Interviewer: What chemical problem does this site pose?

Designer: It mixes greasy helical surface with acidic side chains, so a binder has to cover the first while accommodating the charge of the second. The target is a helix-hairpin-helix domain-containing protein from Actinomadura rubrisoli, possibly just one domain of it, and the binder is a nanobody. Every structure and binding change here is computed, not measured.

Interviewer: The target sequence is: MVARRSSRRAEARQLAAADPMSAKQLGIGRRDLPGRSYDDGGLIDVNRVPAEIFTHFSGVTAEKAAHVIAVRTSLGGAFSSVEELMAMVELPPDLLDEVAEYAIIIR

The starting nanobody, numbered sequentially like the target, is: EVQLVESGGGLVQAGGSLGLSCSASGLTFSSYSMGWYRQAPGKQREFVARITTSGTTYYADTVKGRFTISRDNAKNTVYLQMNSLKPEDTAVYYCSSTDSKYNFYWGQGTLVTVSS

Structure prediction before any mutation:
Amino acid sequence: MVARRSSRRAEARQLAAADPMSAKQLGIGRRDLPGRSYDDGGLIDVNRVPAEIFTHFSGVTAEKAAHVIAVRTSLGGAFSSVEELMAMVELPPDLLDEVAEYAIIIR
Amino acid sequence: EVQLVESGGGLVQAGGSLGLSCSASGLTFSSYSMGWYRQAPGKQREFVARITTSGTTYYADTVKGRFTISRDNAKNTVYLQMNSLKPEDTAVYYCSSTDSKYNFYWGQGTLVTVSS
Repeated sequence: MVARRSSRRAEARQLAAADPMSAKQLGIGRRDLPGRSYDDGGLIDVNRVPAEIFTHFSGVTAEKAAHVIAVRTSLGGAFSSVEELMAMVELPPDLLDEVAEYAIIIR
Repeated sequence: EVQLVESGGGLVQAGGSLGLSCSASGLTFSSYSMGWYRQAPGKQREFVARITTSGTTYYADTVKGRFTISRDNAKNTVYLQMNSLKPEDTAVYYCSSTDSKYNFYWGQGTLVTVSS
């Protein structure tokens, strides 16, 4: 069976839930890092990536991406959920499906 | 100095309803986004709901459809109506406010206990 990218995201999410330390060492969600060997299906670790990675979400400008970082910092460095990210950054509700598909929070 | 005071917490049976309120002082209330967070024993504080200055609302997936956030700018008060309560909603509920520079202000919390 040819693995689909959604299946790779699901596997990566399971690994991150079961073993957060290994997920972080594999670079799950770290599109910004070079040389990653694990294919996570395009996940974005919203608590670790730099501002420019947030522009990968549809319609998110560099200005809005900087806003995401400012809010993250004000929350003590971490969003607790995708819903918190959406609410505090005030992203349009129609982005929720895209953000939920790719965003990951690794404990 | 910003002060947020929650009230309305208490003991309620599963399936019941409870209304929380949060009175704000020391701020121009209409210029602040207001929200609710909760923290259950042994867990991290988690987002519940937020209402912006324009009245746009956001909810955590776990409460959507059961909880309603609203605000009354004339009374400097934000509300959280909680319906169809479940034991997993048991937590200390915190009111929050956020200014345009992302300074966060927190109340001292009100305990909600939902018994099965």

How do they meet?

Designer: The binder's framework residues Y37 and F47 lie against a target helix around E84. In CDR2, R50, T52 and Y58 gather around the target's loop residue E90. In CDR3, Y102 and F104 cover a helical patch that includes the target's H67, V71 and L75.

Interviewer: What does R50I do in the first trial?

Designer: Predicted affinity falls sharply. The binder's R50 forms a salt bridge with the target's E90, hydrogen bonds to the backbone of A87, and rests against A87 and M88. Isoleucine can make neither polar interaction, which probably matters, though the variant has no reliable placement to inspect.

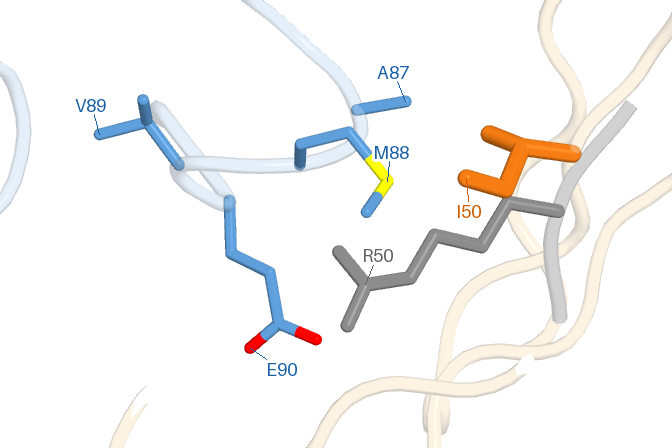
R50I is shown near the target's A87, M88 and E90, with the old side chain gray, the new one orange and target residues blue. The close-ups each come from a single predicted structure, whose polar contacts are dashed; the text counts only contacts that most of the models share.

Interviewer: And a ring there, with R50F?

Designer: The modelled interface deteriorates badly, and the binding geometry is again uncertain. Phenylalanine offers more hydrophobic surface, but no charge for the target's E90 and no side-chain donor for the A87 backbone.

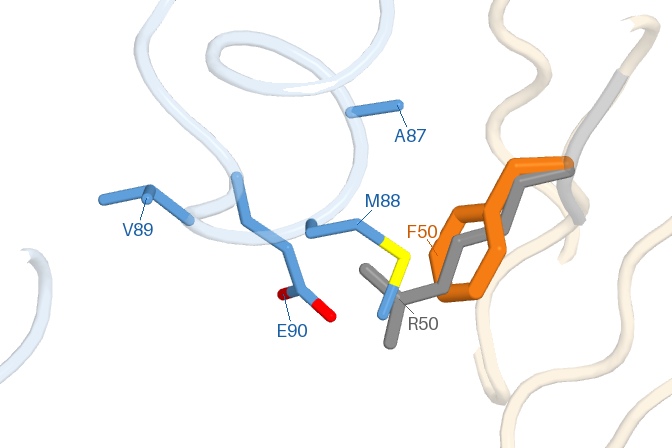
R50F is laid onto the earlier design's pose beside the target's A87, M88 and E90.

Interviewer: What about Y58D, further along CDR2?

Designer: It brings a large fall in predicted affinity. The binder's Y58 lies across the target's M86, A87 and E90. No trustworthy pose emerges for aspartate, but it would remove that broad cover and put a negative charge near a glutamate.

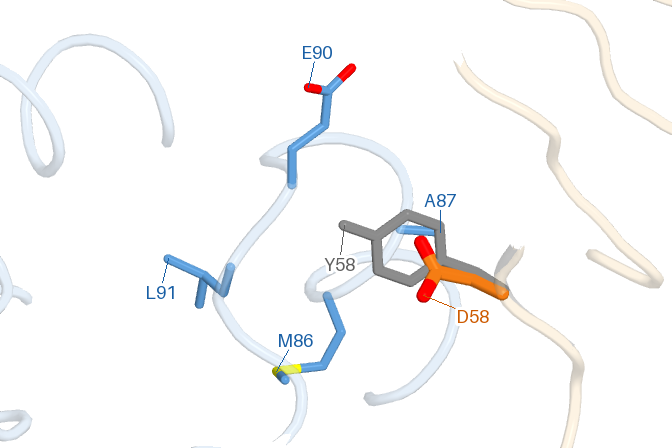
Y58D is overlaid on the earlier pose, with the target's M86, A87, E90 and L91.

Interviewer: How does T52D fare?

Designer: The modelled interface deteriorates severely. The binder's T52 sits against the target's E90, so repulsion between two carboxylates is a plausible cause. That is an inference from the starting structure, since the variant cannot be placed with confidence.

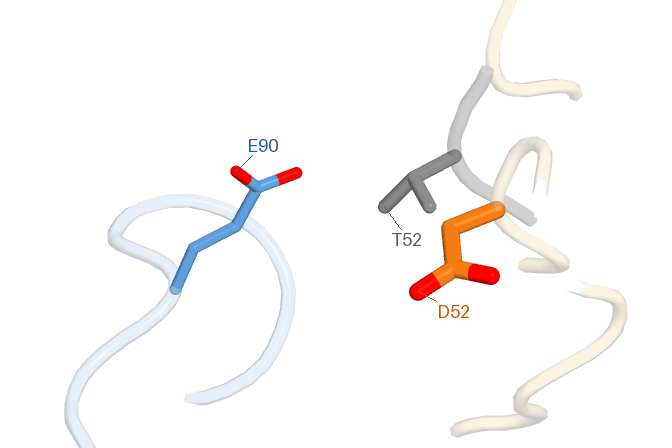
T52D appears beside the target's E90.

Interviewer: What happens with Y58F?

Designer: Predicted affinity falls steeply, with no dependable pose. Phenylalanine keeps the ring that meets the target's M86, A87 and E90, and lacks only the hydroxyl. Y58 shows no hydrogen bond to the target in the starting design, so its contacts don't explain a loss this large.

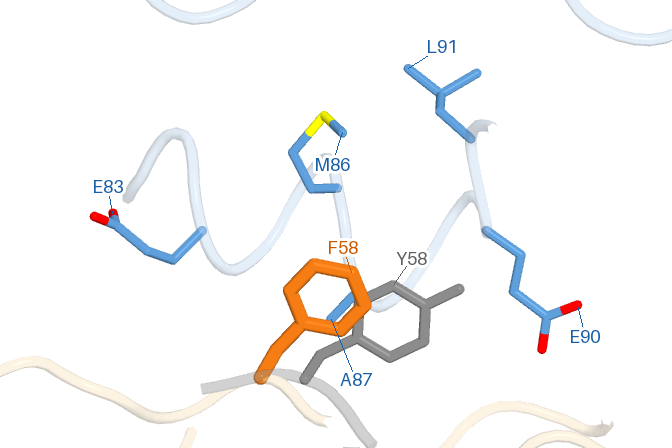
Y58F is shown with the target's E83, M86, A87, E90 and L91.

Interviewer: And S33Y, in CDR1?

Designer: The modelled interface deteriorates greatly. The binder's small S33 only grazes the target's E90. Tyrosine might crowd the residues gathered around that glutamate, although the variant's position is too uncertain to confirm a clash.

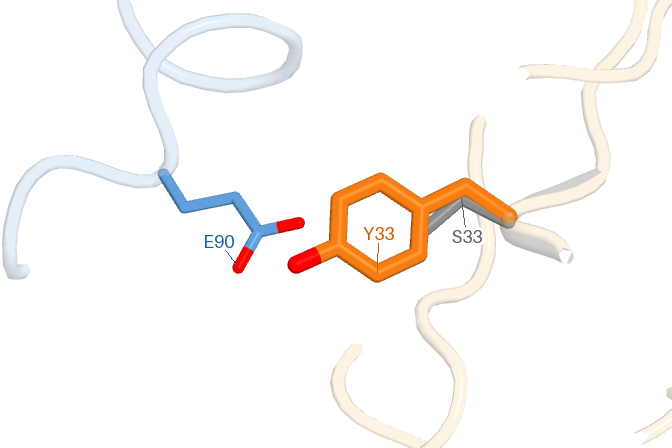
S33Y is superimposed on the earlier pose near the target's E90.

Interviewer: What does F104N do in CDR3?

Designer: Predicted affinity rises. The binder's F104 rests on the target's L75 and M88, whereas asparagine only brushes those two and S74. Elsewhere, the binder's T98 loses contact with M88, and its T56 gains one with P93. The binder's S33 now hydrogen bonds to E90, and Y58 to the backbone of E90 and L91.

Giving up a hydrophobic contact would usually be costly. Here the smaller residue may let the nanobody settle more favorably against the target's loop. The F104N design becomes the current lead.

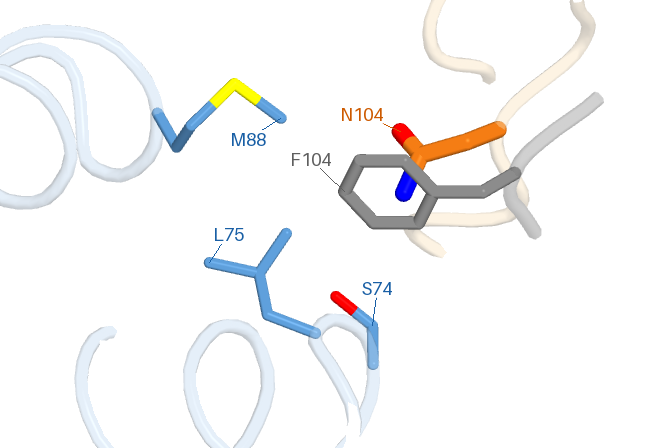
F104N is shown with the target's S74, L75 and M88.

Interviewer: On that lead, what comes of Y58W?

Designer: There is a large fall in predicted affinity. Tryptophan still touches the target's M86 and A87 and reaches P93, but it loses tyrosine's contact with E90 and both backbone hydrogen bonds. The binder's T56 also comes away from P93. The bigger ring seems unable to reproduce tyrosine's fit against the loop.

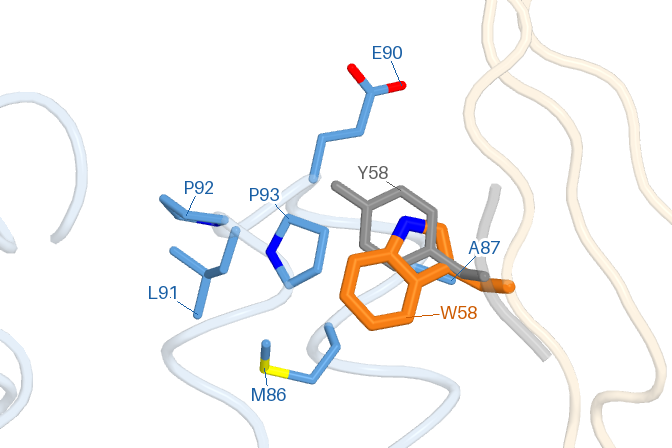
Y58W appears among the target's M86, A87, E90, L91 and P93.

Interviewer: And Y58E?

Designer: The modelled interface deteriorates drastically, leaving no credible pose. Glutamate reaches further than aspartate, but its carboxylate cannot donate hydrogen bonds to backbone carbonyls as a tyrosine hydroxyl can. It also lacks the ring and would probably repel the target's E90.

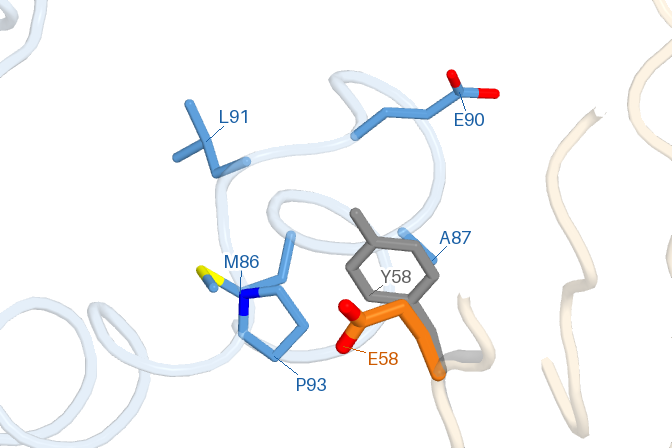
Y58E is laid onto the earlier pose near the target's M86, A87, E90 and L91.

Interviewer: What does the S33K trial show?

Designer: Predicted affinity falls heavily. In the current lead, the binder's S33 hydrogen bonds to the target's E90. Lysine could in principle pair with that acid, but the variant finds no convincing placement. Taken with S33Y, this suggests limited room, and the binder's R50 already supplies a positive partner.

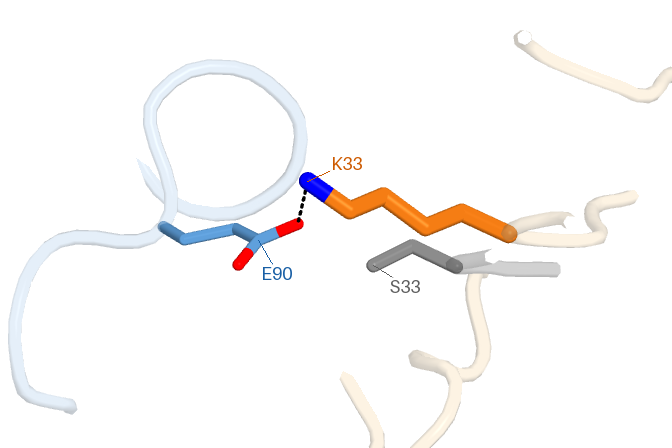
S33K is shown next to the target's E90.

Interviewer: Back in CDR3, how does Y102M do?

Designer: The modelled interface deteriorates, though less drastically. The binder's Y102 hydrogen bonds to the target's H67 and lies against H67, A70 and V71. Methionine keeps touching H67 and V71 but gives up the hydrogen bond and A70. Its flexible chain may cover this helix less completely.

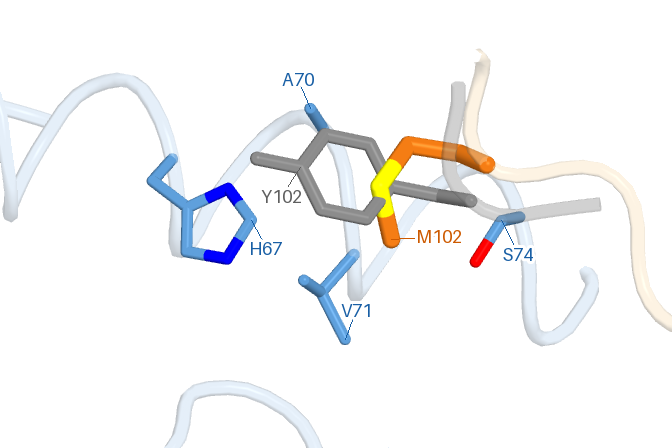
Y102M appears with the target's H67, A70, V71 and S74.

Interviewer: What about T52S?

Designer: Predicted affinity rises. Serine keeps threonine's hydroxyl and drops its methyl group, reducing a firm contact with the target's E90 to a glancing one. Less crowding around the glutamate is a possible reason, but the contacts don't settle it. The current lead is now F104N/T52S.

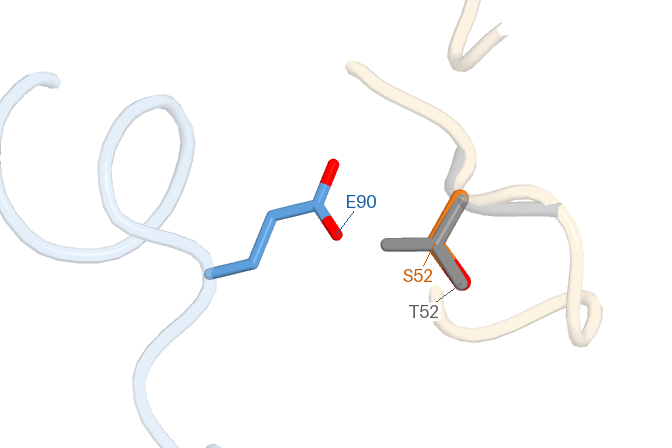
T52S is shown beside the target's E90.

Interviewer: With that neighbor changed, how does Y58D fare?

Designer: The modelled interface again deteriorates sharply. In this lead, the binder's Y58 covers the target's M86, A87 and E90 and hydrogen bonds to the L91 backbone. Aspartate gives no reliable pose, and presumably remains too short and unfavorably charged.

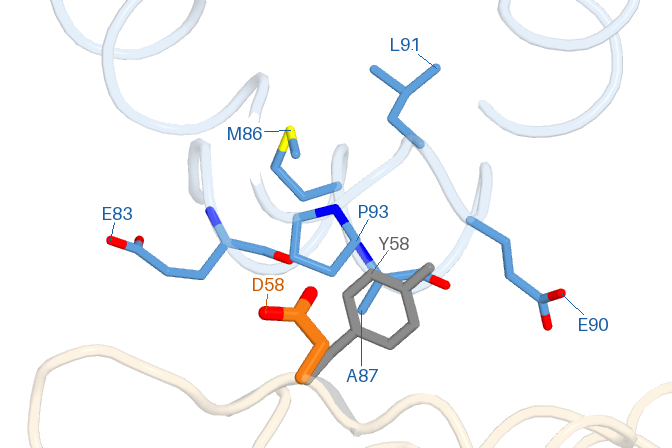
Y58D is overlaid on the earlier pose with the target's M86, A87, E90, L91 and P93.

Interviewer: And an uncharged, aliphatic residue, with Y58I?

Designer: Predicted affinity falls a long way, and the geometry is unresolved. Isoleucine might suit the target's M86 and A87, but it has neither tyrosine's reach nor a donor for the L91 backbone. Hydrophobicity alone seems insufficient.

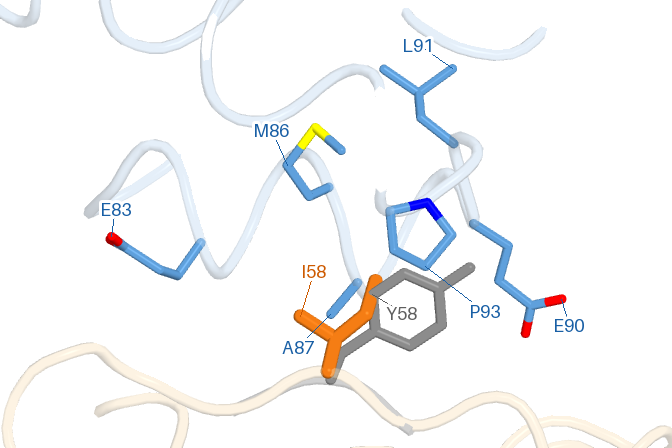
Y58I is superimposed on the earlier pose near the target's M86, A87, E90 and L91.

Interviewer: What does Y58F do on this lead?

Designer: Once more the fall in predicted affinity is large, with no secure placement. This time the tyrosine has a hydrogen bond to lose, to the target's L91 backbone. Since removing the hydroxyl also hurts the starting design, that group appears important, though this one bond may not be the whole explanation.

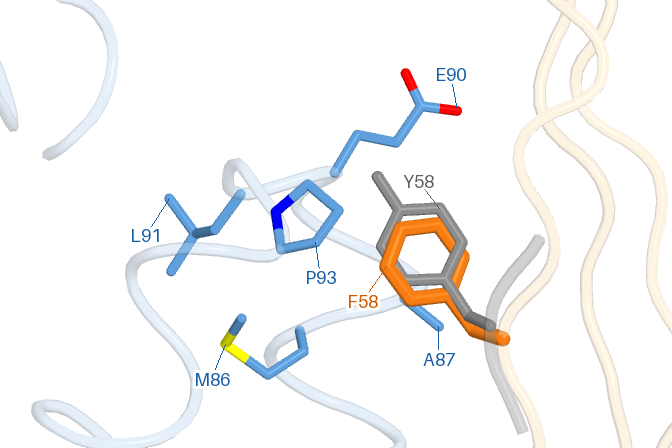
Y58F appears with the target's M86, A87, E90, L91 and P93.

Interviewer: Histidine has a ring and a donor. What about Y58H?

Designer: The modelled interface deteriorates severely, and the pose is uncertain. Histidine holds its donor closer to the main chain than tyrosine does. It probably cannot both cover the target's M86 and A87 and reach the L91 backbone.

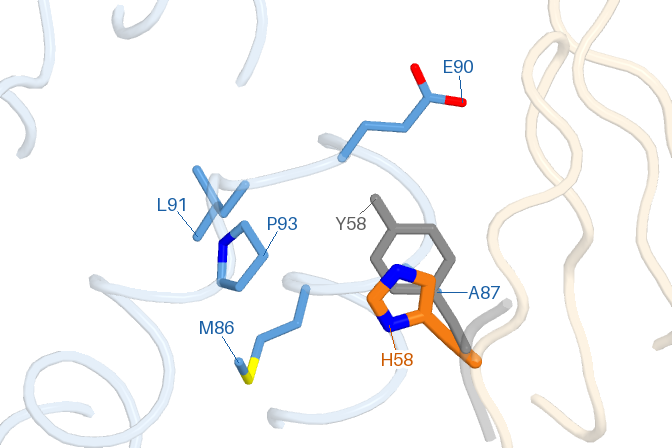
Y58H is shown near the target's M86, A87, E90 and L91.

Interviewer: What happens with Y102I?

Designer: The modelled interface improves. Isoleucine gives up tyrosine's hydrogen bond to the target's H67 but keeps contact with H67, A70 and V71. The binder's N104 also gains a hydrogen bond to the target's S74.

Methionine and isoleucine both lose the H67 bond, so that loss alone cannot account for methionine's result. A compact, branched side chain may fit the helix better and let N104 approach, although the two substitutions are made on leads that differ at position 52. The current lead becomes F104N/T52S/Y102I.

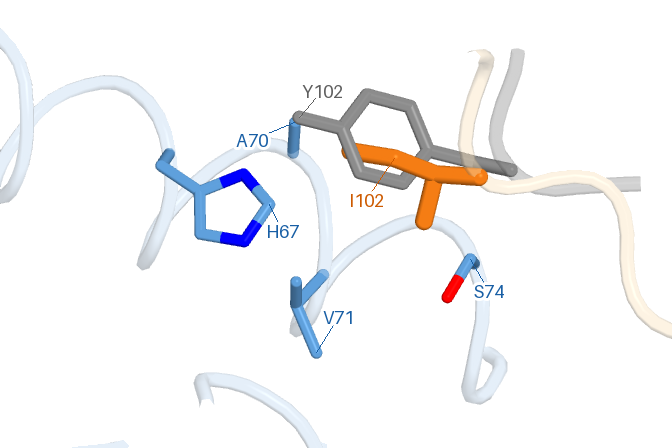
Y102I appears with the target's H67, A70, V71 and S74.

Interviewer: And R50M on that lead?

Designer: Predicted affinity falls sharply. Methionine touches the target's A87, M88 and E90, but the salt bridge and the hydrogen bond to the A87 backbone are gone. The binder's T98 regains contact with M88, while N104 loses its bond to S74. Together with R50I and R50F, this suggests that arginine's charged, hydrogen-bonding tip supplies something nonpolar contact cannot.

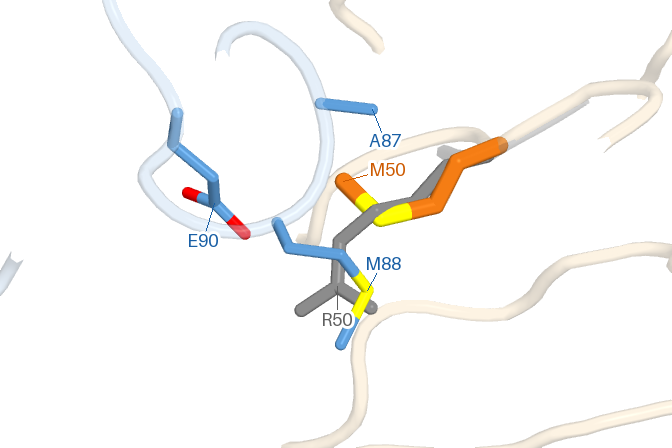
R50M is shown with the target's A87, M88 and E90.

Interviewer: Which design comes out best overall?

Designer: The one carrying T52S/Y102I/F104N. Its predicted affinity is far above that of the start, and its interface is modelled with confidence.

Its sequence is: EVQLVESGGGLVQAGGSLGLSCSASGLTFSSYSMGWYRQAPGKQREFVARISTSGTTYYADTVKGRFTISRDNAKNTVYLQMNSLKPEDTAVYYCSSTDSKINNYWGQGTLVTVSS

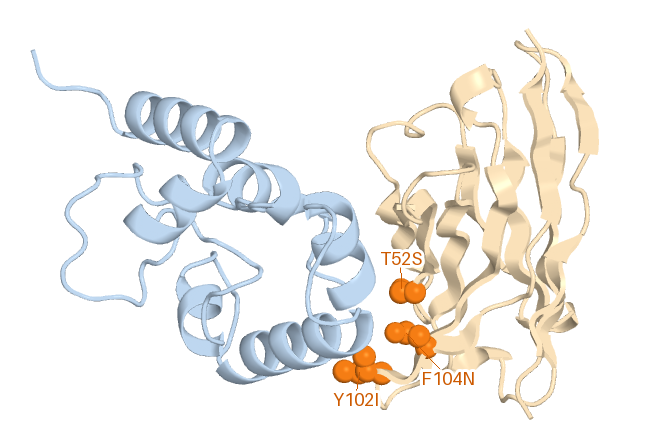
The whole final complex shows the target in pale blue and the binder in pale orange, with side chains that differ from the start as orange spheres.

Interviewer: So what does this target want from a binder?

Designer: The predictions favor a precise polar arrangement around the target's E90. That means arginine at binder position 50, pairing with E90 and bonding to the A87 backbone, and tyrosine at 58, covering M86 and A87 while bonding to the backbone of E90 and L91. Small serines suit binder positions 33 and 52.

In CDR3, they favor a branched hydrophobic residue at 102, against the target's H67, A70 and V71, and a modest polar one at 104, within reach of S74. The binder's Y37 and F47 hold the helix around E84, and its D61 sits near the like-charged E83, but no trial tests these three.

The predictions argue against acids near the target's E90, long or bulky side chains at binder position 33, nonpolar replacements for R50, and every tested alternative to Y58, even phenylalanine.